The target was a JAB1/MPN/MOV34 metalloenzyme domain-containing protein from unclassified Candidatus Bathyarchaeota.

Target sequence: MILRITREQNRLLLKETRKRWPEEACGLLFGDVSGKEAVVKKVVMVRNVLESPTNFQVDPEEFLKELSKAEKEGMQFIGFFHSHPAAPQPSPTDVRYMRLWPGDIWLVISSVDYSMKAYRIVDDELAGLHVEITDE

Starting minibinder sequence: QKELSAEEIAELIEKVAEVIEKLEKLLKEMEEDDDGEDGEEKEARRFELAMRQVLQVVLHFMDSNQ

Computed backbone of the complex, before any changes:
């Protein structure tokens, strides 16, 4: 599976990562999902209610409001974005949280070097995804 | 290996109850706005997603008390 984001979306994600430092930035990804690709059409930056540099939690109320808006626009929930204060890899603790969201995509951006990786849990195992940045 | 004190458990229950109440209100509002044929299916999925958020709140609370 491939996660596709636009160059503009990539710029916005990096800007949010810088803006929220030293806290973990987080956000919601909506768009179209098929068996081969997830195409992000909307990125919603949300507050990290933990205000932590090493953990994040999306406000549940904000999540439902944004989900409702996206569904009315014909989009699906793809997964989460969050920043990480080291390499763009989930920690063992992050993986425990990710297991609550099987099949959903987690886009992780390093707040150190701004590289990014995408992951999901498949059959209780961590799997990497290719991220493609498009010109649109 | 630490276990939560009675005070910590009471704090967790109160926090979770507050979050559930807010989410229940929102889920009801979304249901009232949904006139589509598959409204029951959307409601079930929204409820599942909301409960996963609640579980994450619980897990974070337990981690911060270790």
């Amino acid at each position: 599976m491939i996660l596709r984001i636009t160059r503009e979306q990539n710029r916005l994600l990096l800007k949010e990562t810088r803006k929220r430092w030293p806290e973990e930035a987080c956000g919601l990804l909506f768009g179209d999902v098929s068996g081969k690709e997830a195409v992000v059409k909307k990125v919603v930056m949300v507050r990290n209610v933990l205000e932590s540099p090493t953990n994040f939690q999306v406000d549940p109320e904000e999540f439902l409001k944004e989900l409702s808006k996206a569904e009315k626009e014909g989009m699906q929930f793809i997964g989460f974005f969050h920043s990480h204060p080291a390499a763009p890899q989930p920690s063992p603790t992050d993986v425990r949280y990710m297991r609550l969201w099987p099949g959903d995509i987690w886009l992780v951006i390093s707040s150190v070097d701004y590289s990014m990786k995408a992951y999901r849990i498949v059959d209780d195992e961590l799997a990497g995804l290719h991220v493609e940045i498009t010109d649109e | 290996q630490k276990e939560l004190s009675a005070e910590e458990i009471a704090e967790l229950i109160e926090k979770v109850a507050e979050v559930i109440e807010k989410l229940e209100k929102l889920l009801k509002e979304m249901e009232e706005d949904d006139d589509g044929e598959d409204g029951e299916e959307k409601e079930a999925r929204r409820f599942e997603l909301a409960m996963r958020q609640v579980l994450q709140v619980v897990l974070h609370f337990m981690d911060s008390n270790q």

However plausible they seem, the structures and binding effects described here were predicted, not measured.

## Trial 1: Arg52Ser

Against the target, Arg52Ser made for a better predicted binder than the starting design. In the binder's second helix, Arg52 had rested against target Trp101 and Pro102. Serine kept the Trp101 contact and hydrogen-bonded to the backbone of target Leu100, suggesting that a short polar side chain fitted this spot well. Elsewhere, binder Arg45 switched its salt bridge from target Glu71 to Asp104, while binder Met30 and Leu49 reached target Leu67 and Phe77, respectively. The variant became the template, the best design so far and the base for further substitutions.

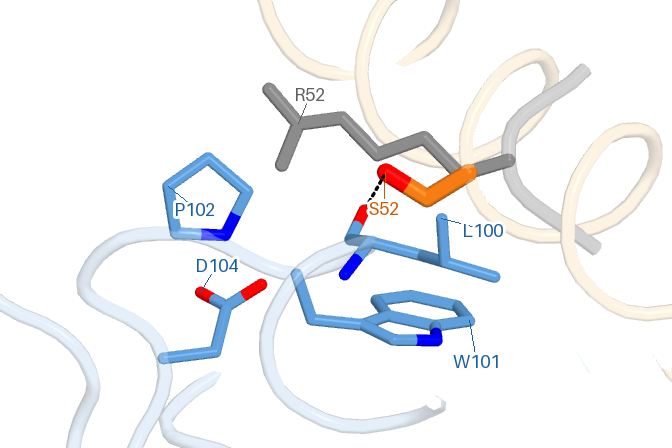
Arg52Ser, with the old side chain in gray, the new one in orange, and target Leu100, Trp101, Pro102 and Asp104 in blue. Only one of the repeated predictions is pictured each time, with dashes for its possible hydrogen bonds; only those that persist from model to model count as bonds in the text.

## Trial 2: Leu23Ala

Grafting Leu23Ala onto the template greatly loosened its predicted grip on the target. Leu23, in the binder's first helix, had packed against Pro60 and Leu64 on a target helix. The variant could not be placed reliably, so its contacts were unknown, but alanine was probably too short to cover this hydrophobic patch. Leucine was kept.

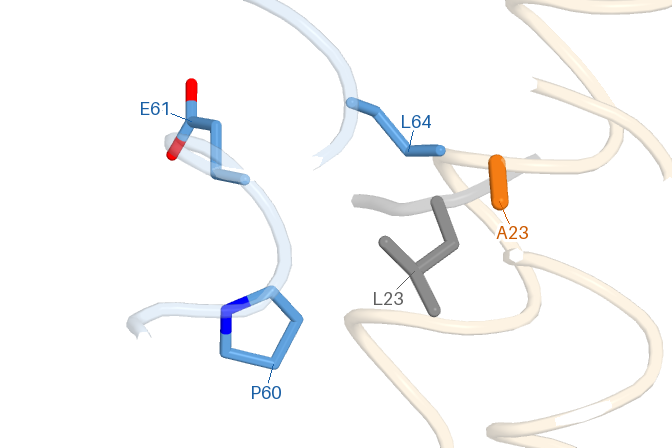
Leu23Ala overlaid on the template's pose, beside target Pro60, Glu61 and Leu64.

## Trial 3: Leu26Glu

Versus the template, the Leu26Glu variant was predicted to be much the weaker binder. Leu26, a turn further along the binder's first helix, had lain across target Glu61, Leu64 and Lys65. No dependable complex emerged with glutamate. The likely cost was lost nonpolar packing, perhaps compounded by repulsion from target Glu61, and the substitution was dropped.

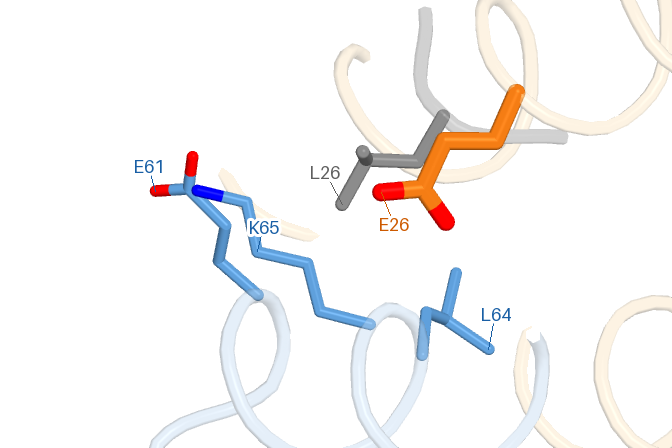
Leu26Glu overlaid on the template's pose, with target Glu61, Leu64 and Lys65.

## Trial 4: Leu23Ala and Asp63Asn

The modelled grip of the variant carrying Leu23Ala and Asp63Asn loosened sharply. Binder Leu23 had covered target Pro60 and Leu64, while binder Asp63, late in the second helix, had formed a salt bridge with target Arg96 and a hydrogen bond with Tyr97. Asparagine lacks the charge for that bridge. However, the binding mode was uncertain and Leu23Ala alone had already caused a large loss, so the effect of Asp63Asn could not be judged. Neither was kept.

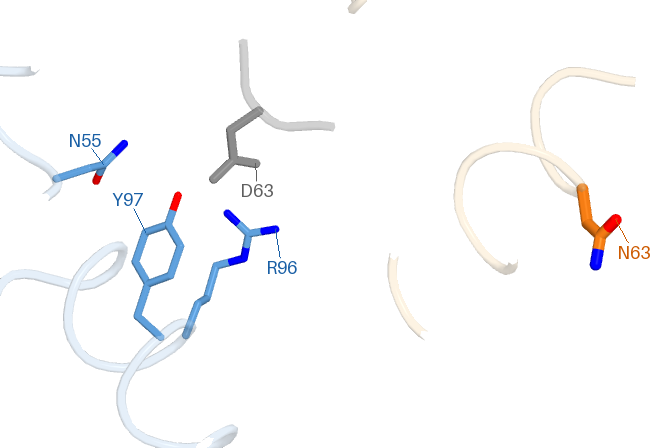
Asp63Asn superimposed on the template's pose, near target Asn55, Arg96 and Tyr97.

## Trial 5: Val19Ala

Predicted binding with Val19Ala worsened greatly. Val19, in the binder's first helix, had sat against target Pro60, and the alanine variant had no convincing placement on the target. Valine's branched side chain may have been needed alongside binder Leu23 to enclose the proline ring. The template retained valine.

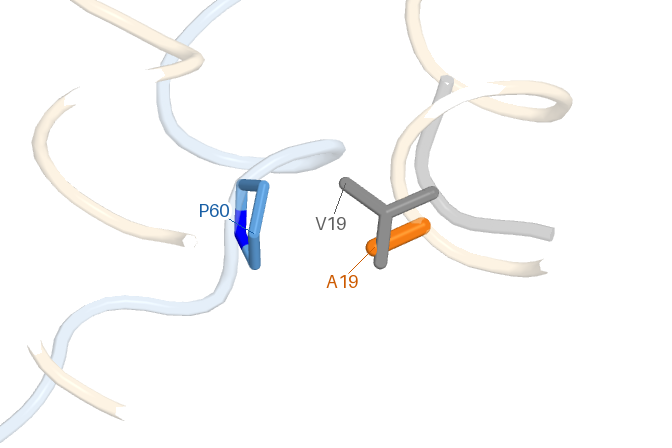
Val19Ala next to target Pro60.

## Trial 6: Met30Arg and Leu59Phe

Together, Met30Arg and Leu59Phe sharply reduced the computed affinity. Met30 in the binder's first helix had touched target Leu67 and Ser68, and Leu59 in its second helix had lain against target Arg96, Tyr97 and Leu100. The new contacts could not be established. Arginine may have brought charge to a partly nonpolar surface, or phenylalanine may have crowded its site, but neither was tested alone. Both were discarded.

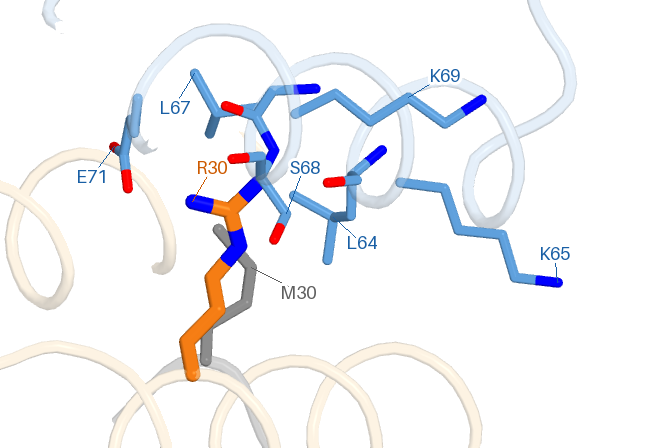
Met30Arg laid onto the template's pose, with target residues including Leu64, Leu67, Ser68 and Glu71.

## Trial 7: Leu26Gln

Against the target, Leu26Gln made for a far worse predicted binder. The binder's leucine had spanned target Glu61, Leu64 and Lys65, whereas glutamine yielded no trustworthy bound structure. Since neutral glutamine fared badly too, charge alone was unlikely to explain the earlier glutamate result. The site appeared to need a hydrophobic partner for target Leu64 and the aliphatic stems of its charged neighbours, and leucine stayed.

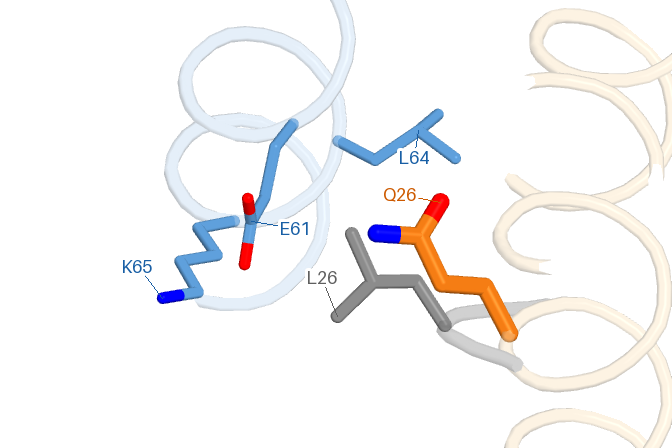
Leu26Gln overlaid on the template's pose, facing target Glu61, Leu64 and Lys65.

## Trial 8: Arg45Lys and Leu49Asn

Grafting Arg45Lys and Leu49Asn onto the template severely loosened its predicted grip. In the binder's second helix, Arg45 had paired with target Asp104, and Leu49 had nestled among target Phe63, Leu67, Phe77 and Trp101. The variant's position on the target was unresolved. Lysine preserves the positive charge, so a polar asparagine in that hydrophobic pocket seemed the likelier cause, although the trial did not separate them. Neither was carried forward.

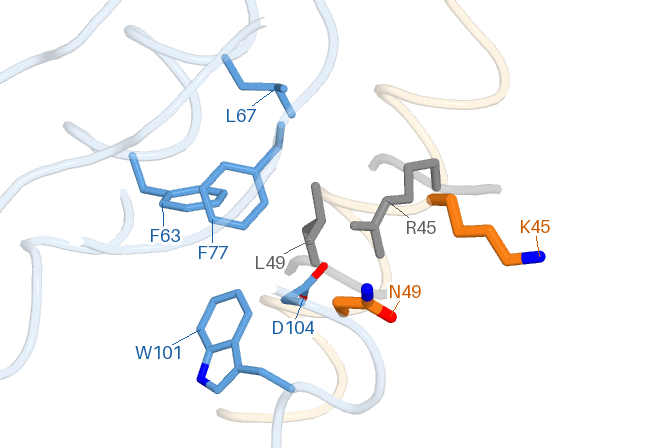
Leu49Asn and Arg45Lys laid onto the template's pose, with target Phe63, Leu67, Phe77, Trp101 and Asp104.

## Trial 9: Asp63Gly

Versus the template, the Asp63Gly variant was expected to be a much weaker binder. Glycine has no side chain to replace the aspartate's salt bridge to target Arg96 or its hydrogen bond to target Tyr97, and no reliable complex was obtained. Glycine also tends to destabilise helices, so the loss could have reflected missing contacts, fraying of the binder's second helix, or both. Aspartate was retained.

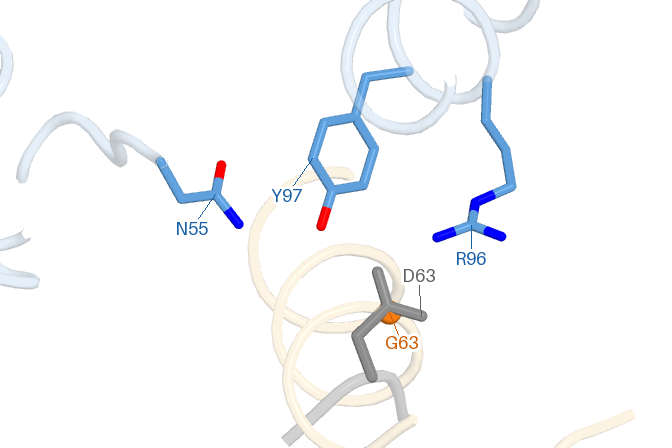
Asp63Gly near target Asn55, Arg96 and Tyr97.

## Trial 10: Gln56Met

The predicted grip of the Gln56Met variant on the target tightened. Gln56, in the binder's second helix, had hydrogen-bonded to target Trp101 and the backbone of target Phe56, while touching target Gln57, Tyr97 and Leu100. Methionine gave up the hydrogen bonds and packed against target Tyr97, Leu100 and Trp101, and binder Arg46 gained packing with target Glu71. This largely hydrophobic site apparently preferred a flexible nonpolar chain to an amide, whose hydrogen bonds must repay the cost of shedding water. The variant became the template.

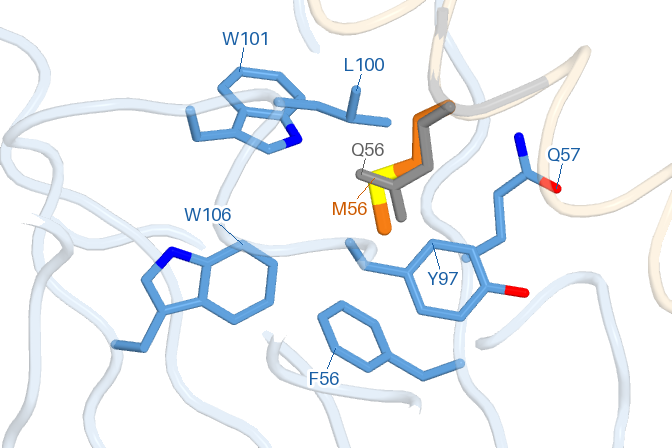
Gln56Met among target Phe56, Gln57, Tyr97, Leu100, Trp101 and Trp106.

## Trial 11: Gln53Met

Computed binding with Gln53Met improved. At this position in the binder's second helix, glutamine and methionine both contacted target Pro60, Phe63 and Trp101. With the partners unchanged, the gain plausibly came from matching their nonpolar rings with a hydrophobic side chain of similar length. Binder Met56, a turn away, also picked up a contact with target Phe56. The substitution joined the template.

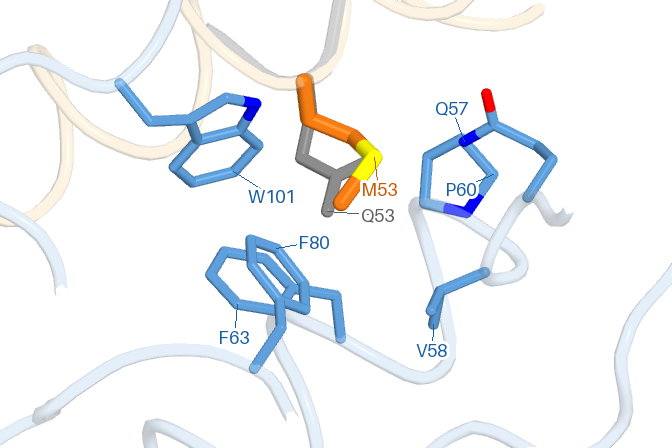
Gln53Met with target residues including Pro60, Phe63, Phe80 and Trp101.

## Trial 12: Lys22Arg

For the binder in complex with the target, Lys22Arg was predicted to be roughly affinity-neutral. Lys22, in the binder's first helix, had leaned on target Glu61, which arginine only grazed. The positive charge was conserved, and the closer contact seemed to matter little. The template kept lysine.

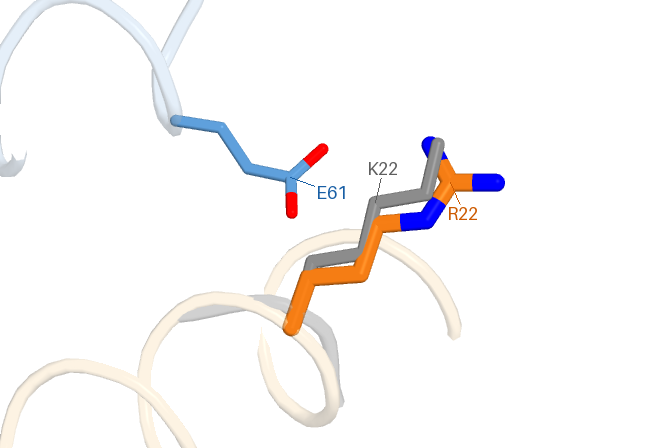
Lys22Arg beside target Glu61.

## Trial 13: His60Lys

Against the target, His60Lys made for an essentially unchanged binder in the predictions. His60, in the binder's second helix, had touched target Leu50, Gln57 and Tyr97, with hydrogen bonds to Gln57, Tyr97 and the Phe56 backbone. Lysine kept the backbone bond and the packing against Gln57 and Tyr97, but traded the rest for a hydrogen bond to target Asn55.

Nearby, binder Met53 reached target Phe80 and binder Asp63 packed against target Tyr97, while binder Met56 lost touch with target Phe56 and Tyr97. The gains and losses may have cancelled, and histidine remained in the template.

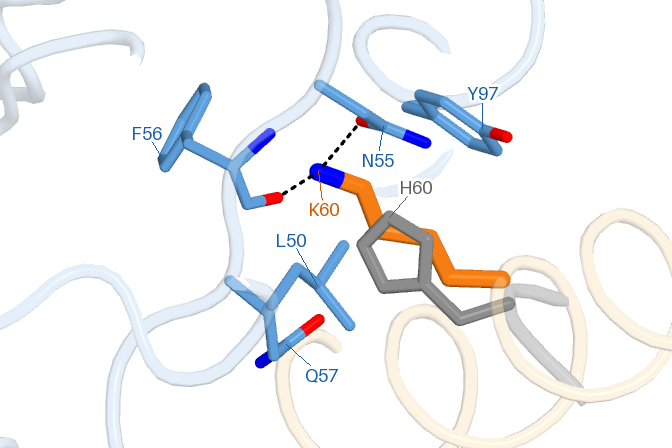
His60Lys with target Leu50, Asn55, Phe56, Gln57 and Tyr97.

## Trial 14: Ser52Glu

Grafting Ser52Glu onto the template loosened its modelled grip. Glutamate still touched target Trp101, but it lost serine's hydrogen bond to the target Leu100 backbone and put a negative charge close to target Asp104. Repulsion probably contributed. Since serine had also outperformed positively charged arginine, its small size and backbone bond offered the simplest explanation for both results. Serine stayed.

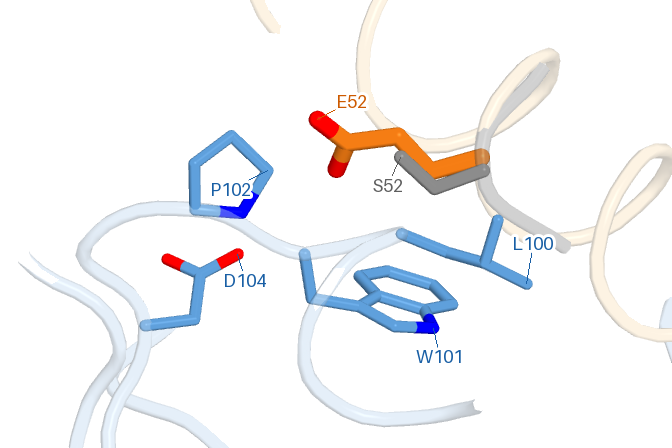
Ser52Glu beside target Leu100, Trp101, Pro102 and Asp104.

## Trial 15: Glu3Pro and His60Asn

Versus the template, the variant with Glu3Pro and His60Asn was predicted to be the stronger binder. Binder position 3, in a loop, made no lasting target contact as either residue. Binder Asn60 kept histidine's hydrogen bonds to target Gln57, Tyr97 and the Phe56 backbone, still touched target Leu50, and added a bond to target Asn55. Binder Val57 gained a backbone hydrogen bond with target Gln57, and binder Asp63 moved its hydrogen bond from target Tyr97 to Asn55.

Unlike lysine, the compact amide extended the polar network without giving up histidine's bonds. That could explain the gain, but Glu3Pro might also have contributed, perhaps by stiffening its loop, and neither was isolated. Both entered the template.

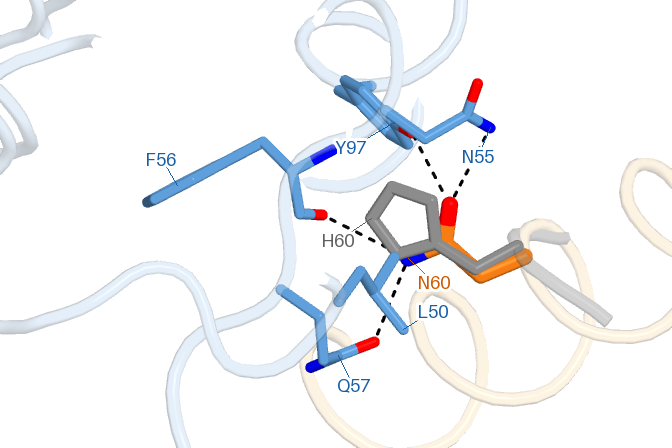
His60Asn among target Leu50, Asn55, Phe56, Gln57 and Tyr97.

## Trial 16: Leu49Tyr

The computed grip of the Leu49Tyr variant loosened. Tyrosine retained leucine's contacts with target Phe63, Phe77 and Trp101, but not Leu67. Although binder Asn60 gained packing with target Gln57, binder Val57 lost its backbone bond to that residue. Binder Arg45 also lost its salt bridge to target Asp104, and binder Arg46 its packing against target Glu71. Such scattered changes suggested that the bulky ring had nudged the binder's second helix. Leucine was kept.

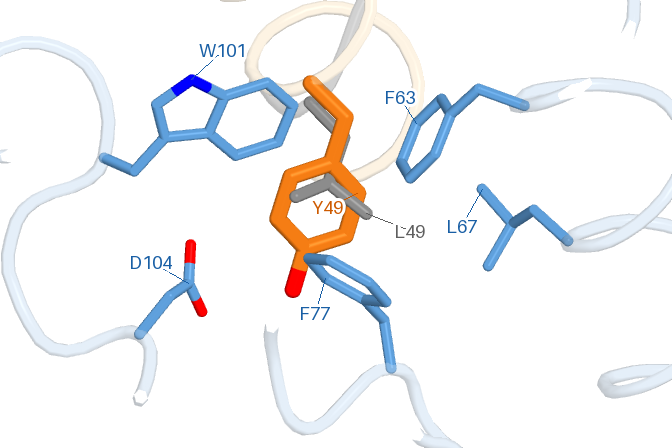
Leu49Tyr with target Phe63, Leu67, Phe77, Trp101 and Asp104.

## Trial 17: Lys22Arg and Leu49Tyr

Combining Lys22Arg with Leu49Tyr was predicted to be an affinity-reducing change. Binder Lys22 by now only brushed target Glu61, as did its replacement. Tyrosine again missed target Leu67, and the previous trial's other contact changes recurred, with an added contact between binder Met53 and target Phe80. Given the single-substitution results, tyrosine probably drove the loss and arginine did not rescue it. Neither was adopted.

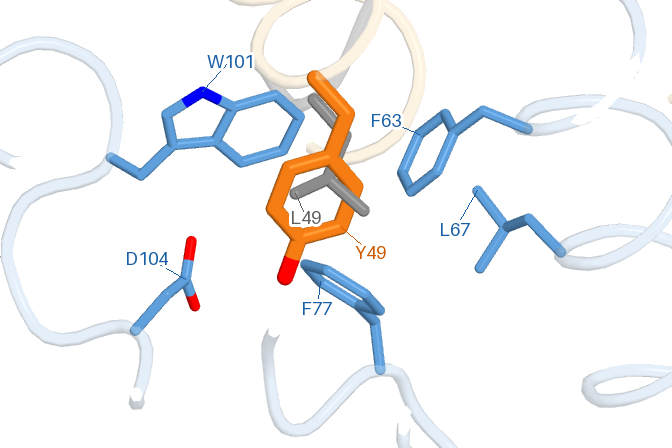
Leu49Tyr in the double variant, with target Phe63, Leu67, Phe77, Trp101 and Asp104.

## The resulting design

The best design overall carried Glu3Pro, Arg52Ser, Gln53Met, Gln56Met and His60Asn. It was predicted to bind far better than the starting design, and its interface was modelled with confidence.

Final sequence: QKPLSAEEIAELIEKVAEVIEKLEKLLKEMEEDDDGEDGEEKEARRFELAMSMVLMVVLNFMDSNQ

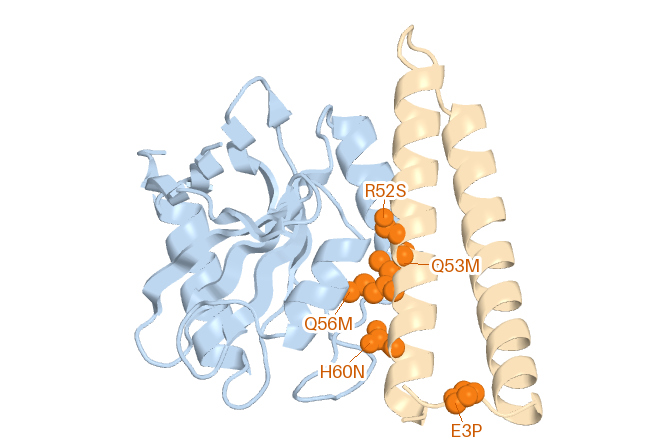
The whole final complex, with the target in pale blue, the binder in pale orange and the side chains that differ from the start as orange spheres.

## What this target wants

The predictions favored a hydrophobic core built from both binder helices. On the first, Val19, Leu23 and Leu26 covered the target surface around Pro60 and Leu64. On the second, Leu49, Met53 and Met56 gathered around target Trp101 and neighbouring aromatic rings, with methionine preferred to glutamine at both 53 and 56. Binder Met30 and Leu59 extended this packing, though their separate importance remained untested.

Around the core, the predictions favored compact polar side chains on the binder: serine at 52 for the target Leu100 backbone, aspartate at 63 for target Arg96, and probably asparagine at 60 for the target loop from Asn55 to Gln57. Binder Asp33, Arg45 and Arg46 formed salt bridges with target Lys72, Asp104 and Glu71, respectively, but none was varied alone. Binder position 22 accepted lysine or arginine.

The predictions argued against shrinking binder position 19 or 23 to alanine, making 26 polar, or placing glycine at 63, all of which brought large losses. Smaller predicted penalties came from a bulky tyrosine at binder position 49 and from glutamate at 52, close to target Asp104.